The target is a DNA-binding response regulator of the OmpR family, from Pseudomonadota.

Target sequence: MSASVLIADDDPNISRALGFLMRQEGYDVRIVADGEQALAAVSSDPPDVILLDVMMPKGNGYDVCRALRANGSYGNIRIIMLTAKGGEADQRVGMELGANAYITKPFAIIDVVSCVQSVLSTRMPE

Starting minibinder sequence: PSMKEVAKAAKKIQKKINVLQELAKDEGLSKKQKKKLSKKASKLFDKAFGLMEIAFANKDAEMAEINASQVLQLAAVMHKLSQ

A model of the two together, with the target as the first chain:
């Protein structure tokens, strides 16, 4: 499998762990640490999936998601939000912004791996 | 190490993770206490990460999932302690 995954998370431990795990699943992986880097990476080479942390410096995850969805060229990018806030209202806001899925921290690896597989194989508007 | 030794080490790590998770819930921790706990979590993270690499190299999917979960749990503990 040669799908590409972009990991946008400013926590180096999370990024290191997710990067390794996605590579083991056969994905091509890039890692960025803030919202500005995330948008630049997408512009340079749009990924198939972005794992997007909400709480990042220089552009939080909601701002990145909004920017990606405002550009029709990026409509096929699957967006998985990683958030510490799992409230129903927070999930509703993210889905209204066009994210394909949400994963609440703390998360299990199987949930991340399954979610990536799911959004790549099917359309998941919610 | 054999996969039996990896499994034994993973059980010991999980017990320590459980303790660290409970201690990290204490909103009254001092900055010095948080730094000490974070250092302990970081050492366990490195160990769990190494076990995860061994499990993947040996194609032991069940153990790889266990170690990966431990790595992510420890990352979350360190994040909590950094706030």
């Amino acid at each position: 499998m040669s799908a590409s995954v972009l990991i946008a998370d400013d926590d180096p431990n999370i990024s290191r762990a997710l990067g390794f795990l996605m590579r083991q699943e056969g994905y091509d992986v890039r890692i960025v640490a803030d919202g500005e880097q995330a948008l630049a990476a997408v512009s340079s080479d749009p990924p198939d999936v972005i794992l997007l942390d909400v709480m990042m410096p220089k552009g939080n995850g909601y701002d990145v998601c909004r920017a990606l969805r405002a550009n029709g060229s990026y409509g096929n990018i699957r967006i998985i939000m990683l958030t510490a806030k799992g409230g129903e209202a927070d999930q509703r806001v993210g889905m209204e912004l066009g994210a394909n899925a949400y994963i609440t921290k703390p998360f299990a690896i199987i949930d991340v791996v399954s979610c990536v597989q799911s959004v790549l194989s099917t359309r998941m508007p919610e | 190490p054999s996969m039996k030794e990896v499994a034994k080490a993973a059980k010991k790590i999980q017990k320590k993770i459980n303790v660290l998770q409970e201690l990290a819930k204490d909103e009254g921790l001092s900055k010095k206490q948080k730094k000490k706990l974070s250092k302990k979590a970081s050492k366990l993270f490195d160990k769990a990460f190494g076990l995860m690499e061994i499990a993947f190299a040996n194609k032991d999917a069940e153990m790889a999932e266990i170690n990966a979960s431990q790595v992510l749990q420890l990352a979350a503990v360190m994040h909590k302690l950094s706030q």

All structures and binding effects here come from computation, not from measurement.

## Met52 to Val

If Met52 to Val goes into the binder, is the complex more or less stable?

Result: Far less stable, by prediction. Met52, on the binder's second helix, rests against the target's Phe20, whereas the valine variant has no reliable placement on the target. A short, branched side chain probably cannot reach the ring as flexible methionine does. The starting design remains the template, the best design so far and the basis for the next change.

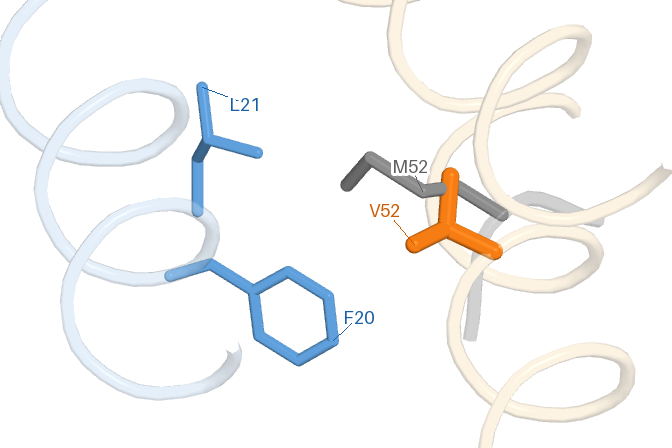
Binder Met52 (gray) to Val (orange), with the target's Phe20 and Leu21 in blue. These views use one predicted model apiece and draw its polar contacts as dashes; the text goes by what most predictions agree on, which may be fewer bonds.

## Phe49 to Ile

After Phe49 to Ile, does the binder hold the target more or less avidly?

Result: Much less avidly, the prediction suggests. Phe49, also on the binder's second helix, lies against the target's Arg16 and Phe20. With isoleucine, no convincing bound arrangement emerges. Hydrophobicity alone seems insufficient where a flat ring can meet both an arginine and another ring.

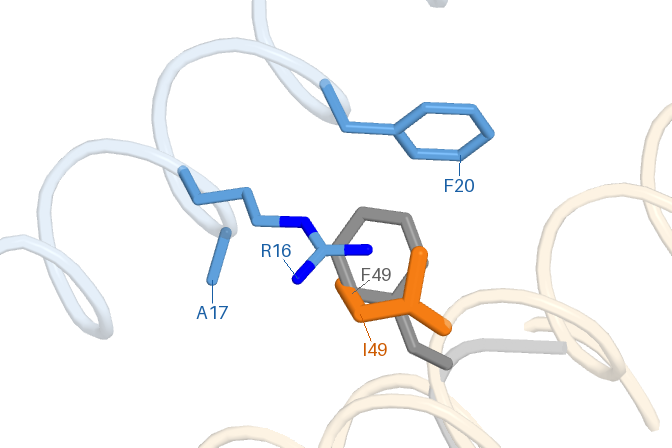
Binder Phe49 to Ile, beside the target's Arg16, Ala17 and Phe20.

## Ala75 to Ser

How does binding shift, if at all, with Ala75 to Ser in the binder?

Result: Predicted binding shifts downward. Ala75, on the binder's third helix, touches the target's Asn13 and Ile14, but serine keeps only Ile14. Its hydroxyl may be costly to bury beside a hydrophobic residue without a hydrogen-bond partner.

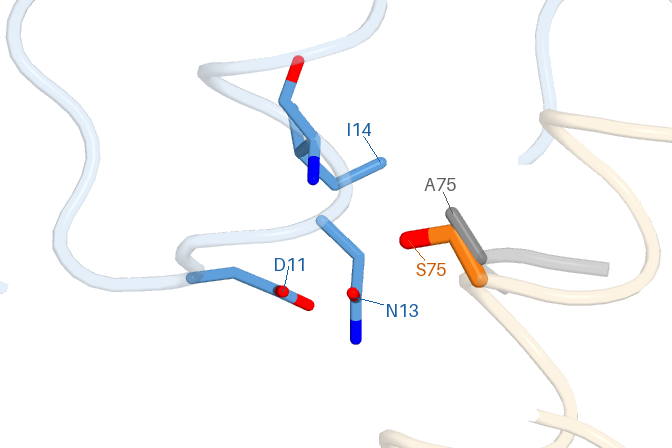
Binder Ala75 to Ser, near the target's Asp11, Asn13 and Ile14.

## Phe56 to Tyr

Is binding worse or better when the binder carries Phe56 to Tyr?

Result: Neither; computed binding is about the same. From the binder's second helix, either ring meets the target's Phe20, Leu21 and Gln24. The added hydroxyl finds no new partner, and the template keeps phenylalanine.

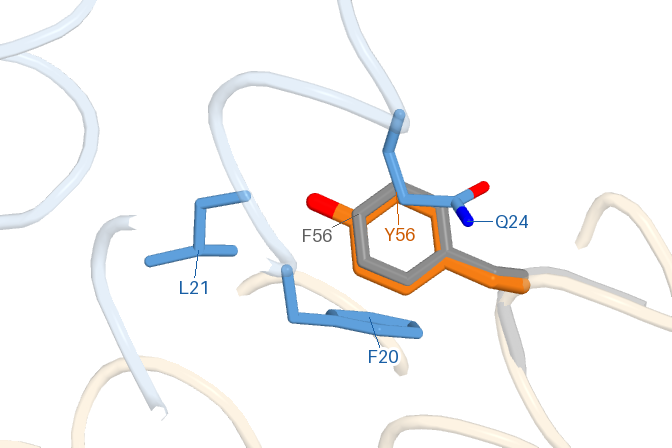
Binder Phe56 to Tyr, with the target's Phe20, Leu21 and Gln24.

## Phe49 to Gln

Is Phe49 to Gln in the binder deleterious to binding?

Result: Yes, severely so in the prediction. The ring that lies against the target's Arg16 and Phe20 is gone, and the variant cannot be placed with confidence. A flexible polar amide apparently replaces that broad surface no more successfully than isoleucine does.

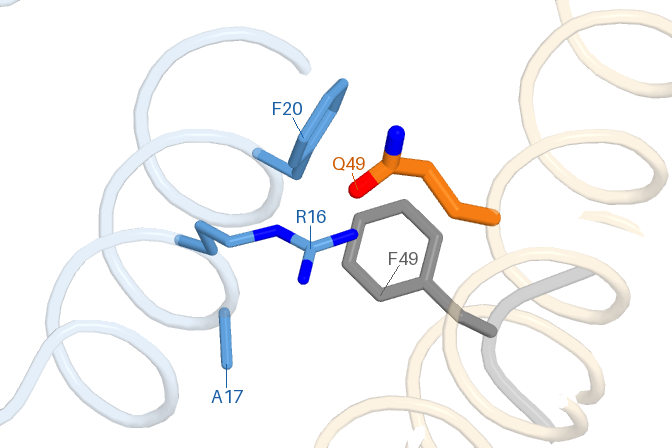
Binder Phe49 to Gln, beside the target's Arg16, Ala17 and Phe20.

## Glu65 to Gln

With Glu65 to Gln in the binder, would the complex be more or less stable?

Result: About equally stable, as modelled. Glu65, on the binder's third helix, touches the target's Ile109. Glutamine makes no lasting contact, while binder Phe49 picks up the target's Ala17. The negative charge seems dispensable in this template, though the change is not carried forward.

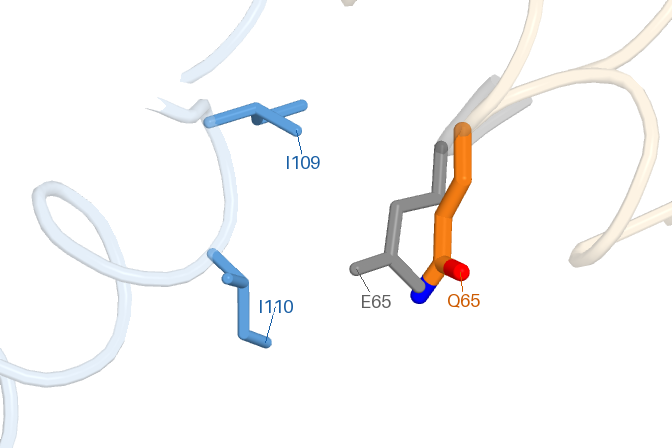
Binder Glu65 to Gln, near the target's Ile109 and Ile110.

## Phe49 to Pro

Does the binder engage the target more or less avidly after Phe49 to Pro?

Result: Far less avidly, according to the prediction, and no dependable complex emerges. Proline removes the aromatic contact with the target's Arg16 and Phe20. It also lacks the backbone hydrogen needed for helical bonding, so it may distort the second helix.

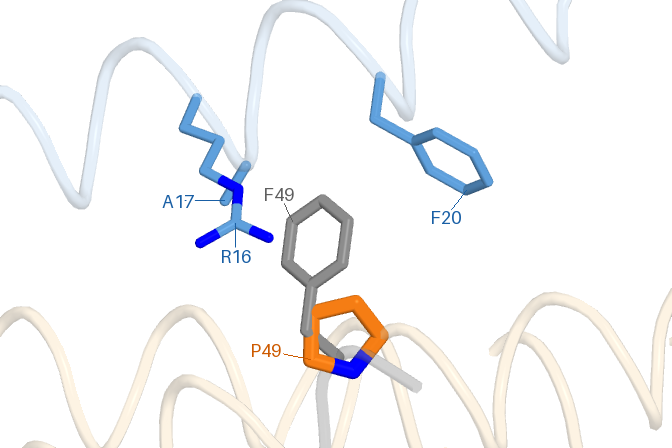
Binder Phe49 to Pro, overlaid on the template's pose, with the target's Arg16, Ala17 and Phe20.

## Ala75 to Lys

Can you tell how binding shifts, if at all, with the binder's Ala75 to Lys variant?

Result: Computed binding shifts sharply downward. Alanine fits against the target's Asn13 and Ile14, whereas lysine leaves the binder's placement uncertain. Taken with serine, this suggests a tight spot that prefers a small, nonpolar side chain.

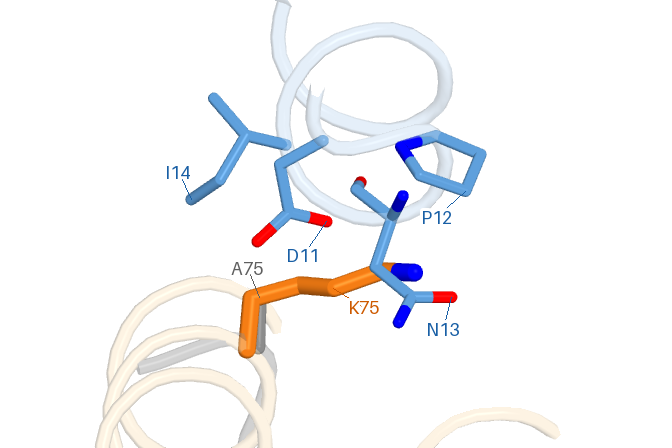
Binder Ala75 to Lys, overlaid on the template's pose, with the target's Asp11, Pro12, Asn13 and Ile14.

## Phe56 to Leu

Does Phe56 to Leu in the binder make binding worse or better?

Result: Much worse, by prediction. Leucine still meets the target's Phe20 and Gln24 but loses Leu21. Since phenylalanine and tyrosine both reach that residue, the span of an aromatic ring is probably what this patch needs.

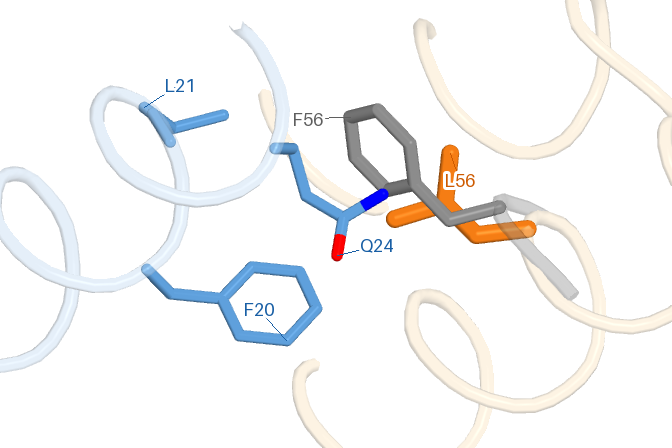
Binder Phe56 to Leu, with the target's Phe20, Leu21 and Gln24.

## Phe45 to Tyr

Does Phe45 to Tyr in the binder harm binding?

Result: No; it is predicted to be advantageous. On the binder's second helix, tyrosine preserves the ring's contacts with the target's Asn13 and Arg16 and adds a hydrogen bond to the backbone of that asparagine. Binder Phe49 also gains the target's Ala17, but that happens without benefit in Glu65 to Gln, so the hydrogen bond is the likelier cause. This variant becomes the template.

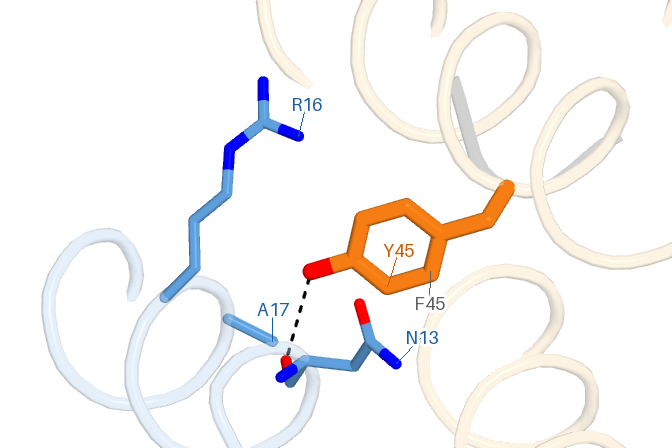
Binder Phe45 to Tyr, beside the target's Asn13, Arg16 and Ala17.

## Ala68 to Lys

If the binder takes on Ala68 to Lys, does the complex become more or less stable?

Result: Far less stable, as computed. Ala68, on the binder's third helix, sits against the target's Ile109; lysine meets the target's Leu21 instead. Binder Ala76 gains contact with target Pro106, and binder His79 hydrogen-bonds to target Asp11. These gains apparently cannot offset placing a long, charged side chain among hydrophobic ones.

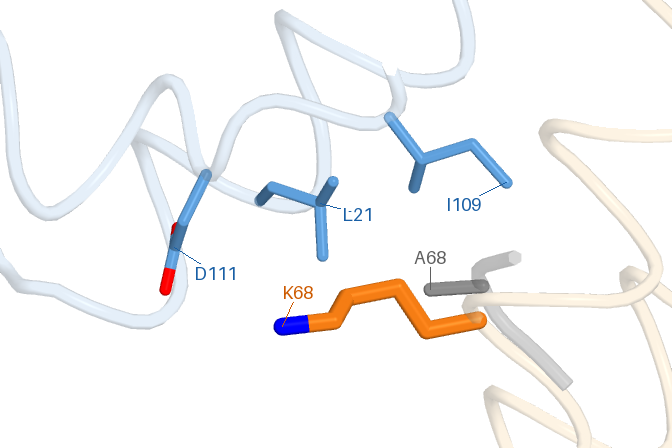
Binder Ala68 to Lys, near the target's Leu21, Ile109 and Asp111.

## Leu72 to Gln

After Leu72 to Gln, does the binder bind more or less avidly?

Result: More avidly, it seems from the prediction. Leu72, on the binder's third helix, leans on the target's Phe107 and Ile109. Glutamine lies along the target's loop at Pro106 and Phe107 and hydrogen-bonds to the latter's backbone. Meanwhile, binder Phe56 reaches target Ile109, and binder Glu65 gains contact with target Ala108 and a hydrogen bond to the backbone of target Ile109.

Loops often leave backbone groups free to bond, which may explain why an amide suits this spot. Gln72 joins Tyr45 in the template.

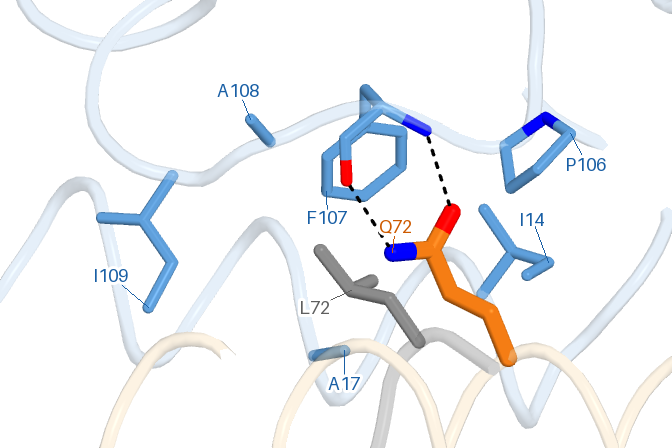
Binder Leu72 to Gln, with target residues including Pro106, Phe107, Ala108 and Ile109.

## Tyr45 to Phe

Which way, if any, does binding shift with Tyr45 to Phe in the binder?

Result: Modelled binding shifts downward. The ring still touches the target's Asn13 and Arg16, but the hydrogen bond is gone. Binder Phe56 and Glu65 lose their recent gains, although binder Gln72 bonds to the backbone of target Ile109 and binder Met78 touches target Asn13. The reversal supports a role for the hydroxyl, and Tyr45 stays.

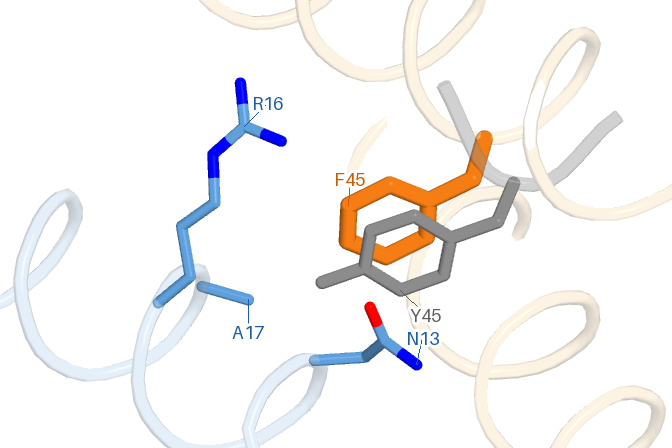
Binder Tyr45 to Phe, beside the target's Asn13, Arg16 and Ala17.

## Asp46 to Trp

Is binding worse or better with Asp46 to Trp in the binder?

Result: It is expected to be far worse. Asp46, on the binder's second helix, forms a salt bridge with the target's Arg16. In the variant the binder sits differently, with tryptophan against the target's Asn13, Ile14 and Ala17. The lost charge pairing, the added bulk or both may be responsible.

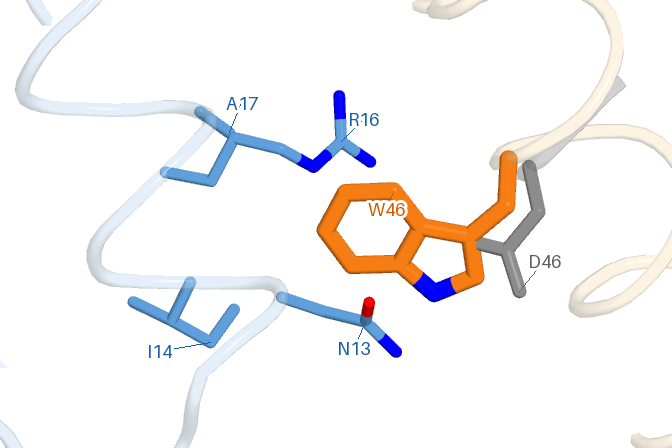
Binder Asp46 to Trp, with the template overlaid on the variant's pose, near the target's Asn13, Ile14, Arg16 and Ala17.

## Tyr45 to Ser

Is Tyr45 to Ser in the binder detrimental to binding?

Result: No, it is predicted to be about neutral. Serine gives up the ring's packing against the target's Asn13 and Arg16 but hydrogen-bonds to both. Binder Met52 also gains target Ala17, and binder Val71 gains target Asn13. Because serine matches tyrosine while phenylalanine falls short, hydrogen bonding seems to matter more here than a ring. The template keeps tyrosine.

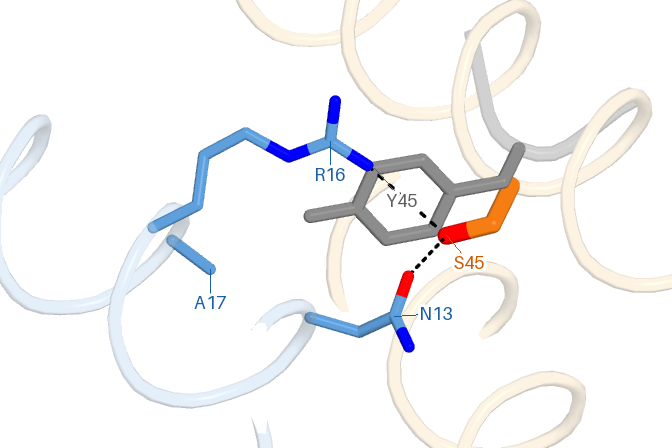
Binder Tyr45 to Ser, beside the target's Asn13, Arg16 and Ala17.

## Glu65 to Phe

Would Glu65 to Phe in the binder leave the complex more or less stable?

Result: Less stable, by prediction. In this template, glutamate touches the target's Ala108 and Ile109 and hydrogen-bonds to the backbone of its Ile109 and Ile110. Phenylalanine only rests on target Ile110. Neighbouring contacts rearrange too, with binder Phe56 and Ala68 losing target Ile109 as binder Gln72 gains it.

The missing backbone bonds are a plausible cause. The neutral result for glutamine comes from an earlier template that has no such bonds to lose.

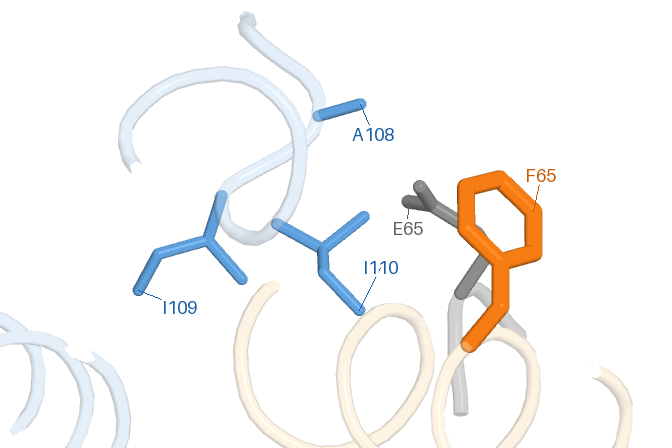
Binder Glu65 to Phe, near the target's Ala108, Ile109 and Ile110.

## Ala68 to Asp

Following Ala68 to Asp, does the binder hold the target more or less avidly?

Result: Much less avidly, the computation suggests. Where alanine simply touches the target's Ile109, aspartate contacts both Ile109 and Ile110 and hydrogen-bonds to their backbone. However, binder Glu65 loses target Ala108 and its bond to target Ile109, and binder Phe56 loses that isoleucine too. Aspartate may compete with the nearby glutamate while burying a charge, so new hydrogen bonds need not mean a net gain. The template keeps alanine.

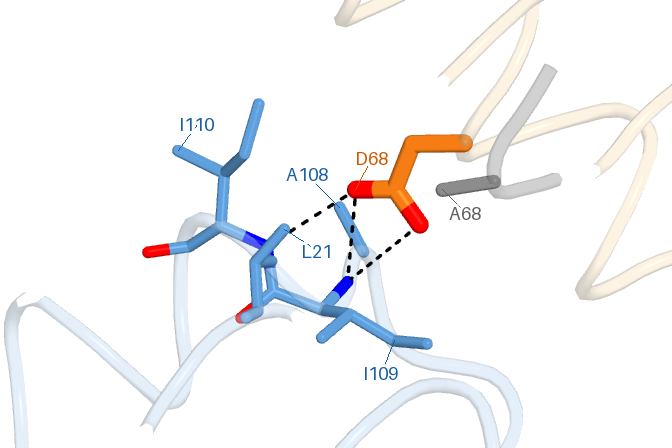
Binder Ala68 to Asp, with the target's Leu21, Ala108, Ile109 and Ile110.

## What the target wants

The best design carries Phe45 to Tyr and Leu72 to Gln, and its predicted binding is far better than that of the starting design.

Final sequence: PSMKEVAKAAKKIQKKINVLQELAKDEGLSKKQKKKLSKKASKLYDKAFGLMEIAFANKDAEMAEINASQVQQLAAVMHKLSQ

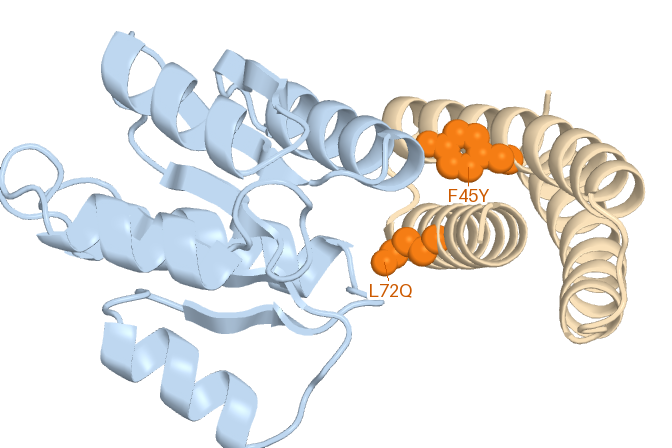
The whole final complex, with the target pale blue, the binder pale orange and the binder's changed side chains, Tyr45 and Gln72, as orange spheres.

On the binder's second helix, the predictions favor broad hydrophobic coverage around the target's Phe20 and Leu21: phenylalanine at 49, methionine at 52, and phenylalanine or tyrosine at 56. Beside that patch they favor polar partners, with tyrosine or serine at 45 to hydrogen-bond to the target's Asn13, and aspartate at 46 to pair with its Arg16.

On the third helix, they favor small, nonpolar alanine at 68 and 75, facing the target's Ile109 and Ile14 respectively. Glutamine at 72 and, alongside it, glutamate at 65 supply hydrogen bonds to the target's backbone in the stretch from Phe107 to Ile110.

The predictions argue against removing the aromatic rings at binder positions 49 and 56, shortening 52 to valine, putting larger polar or charged groups at 68 or 75, and trading the polar side chains at 45, 46, 65 or 72 for hydrophobic ones.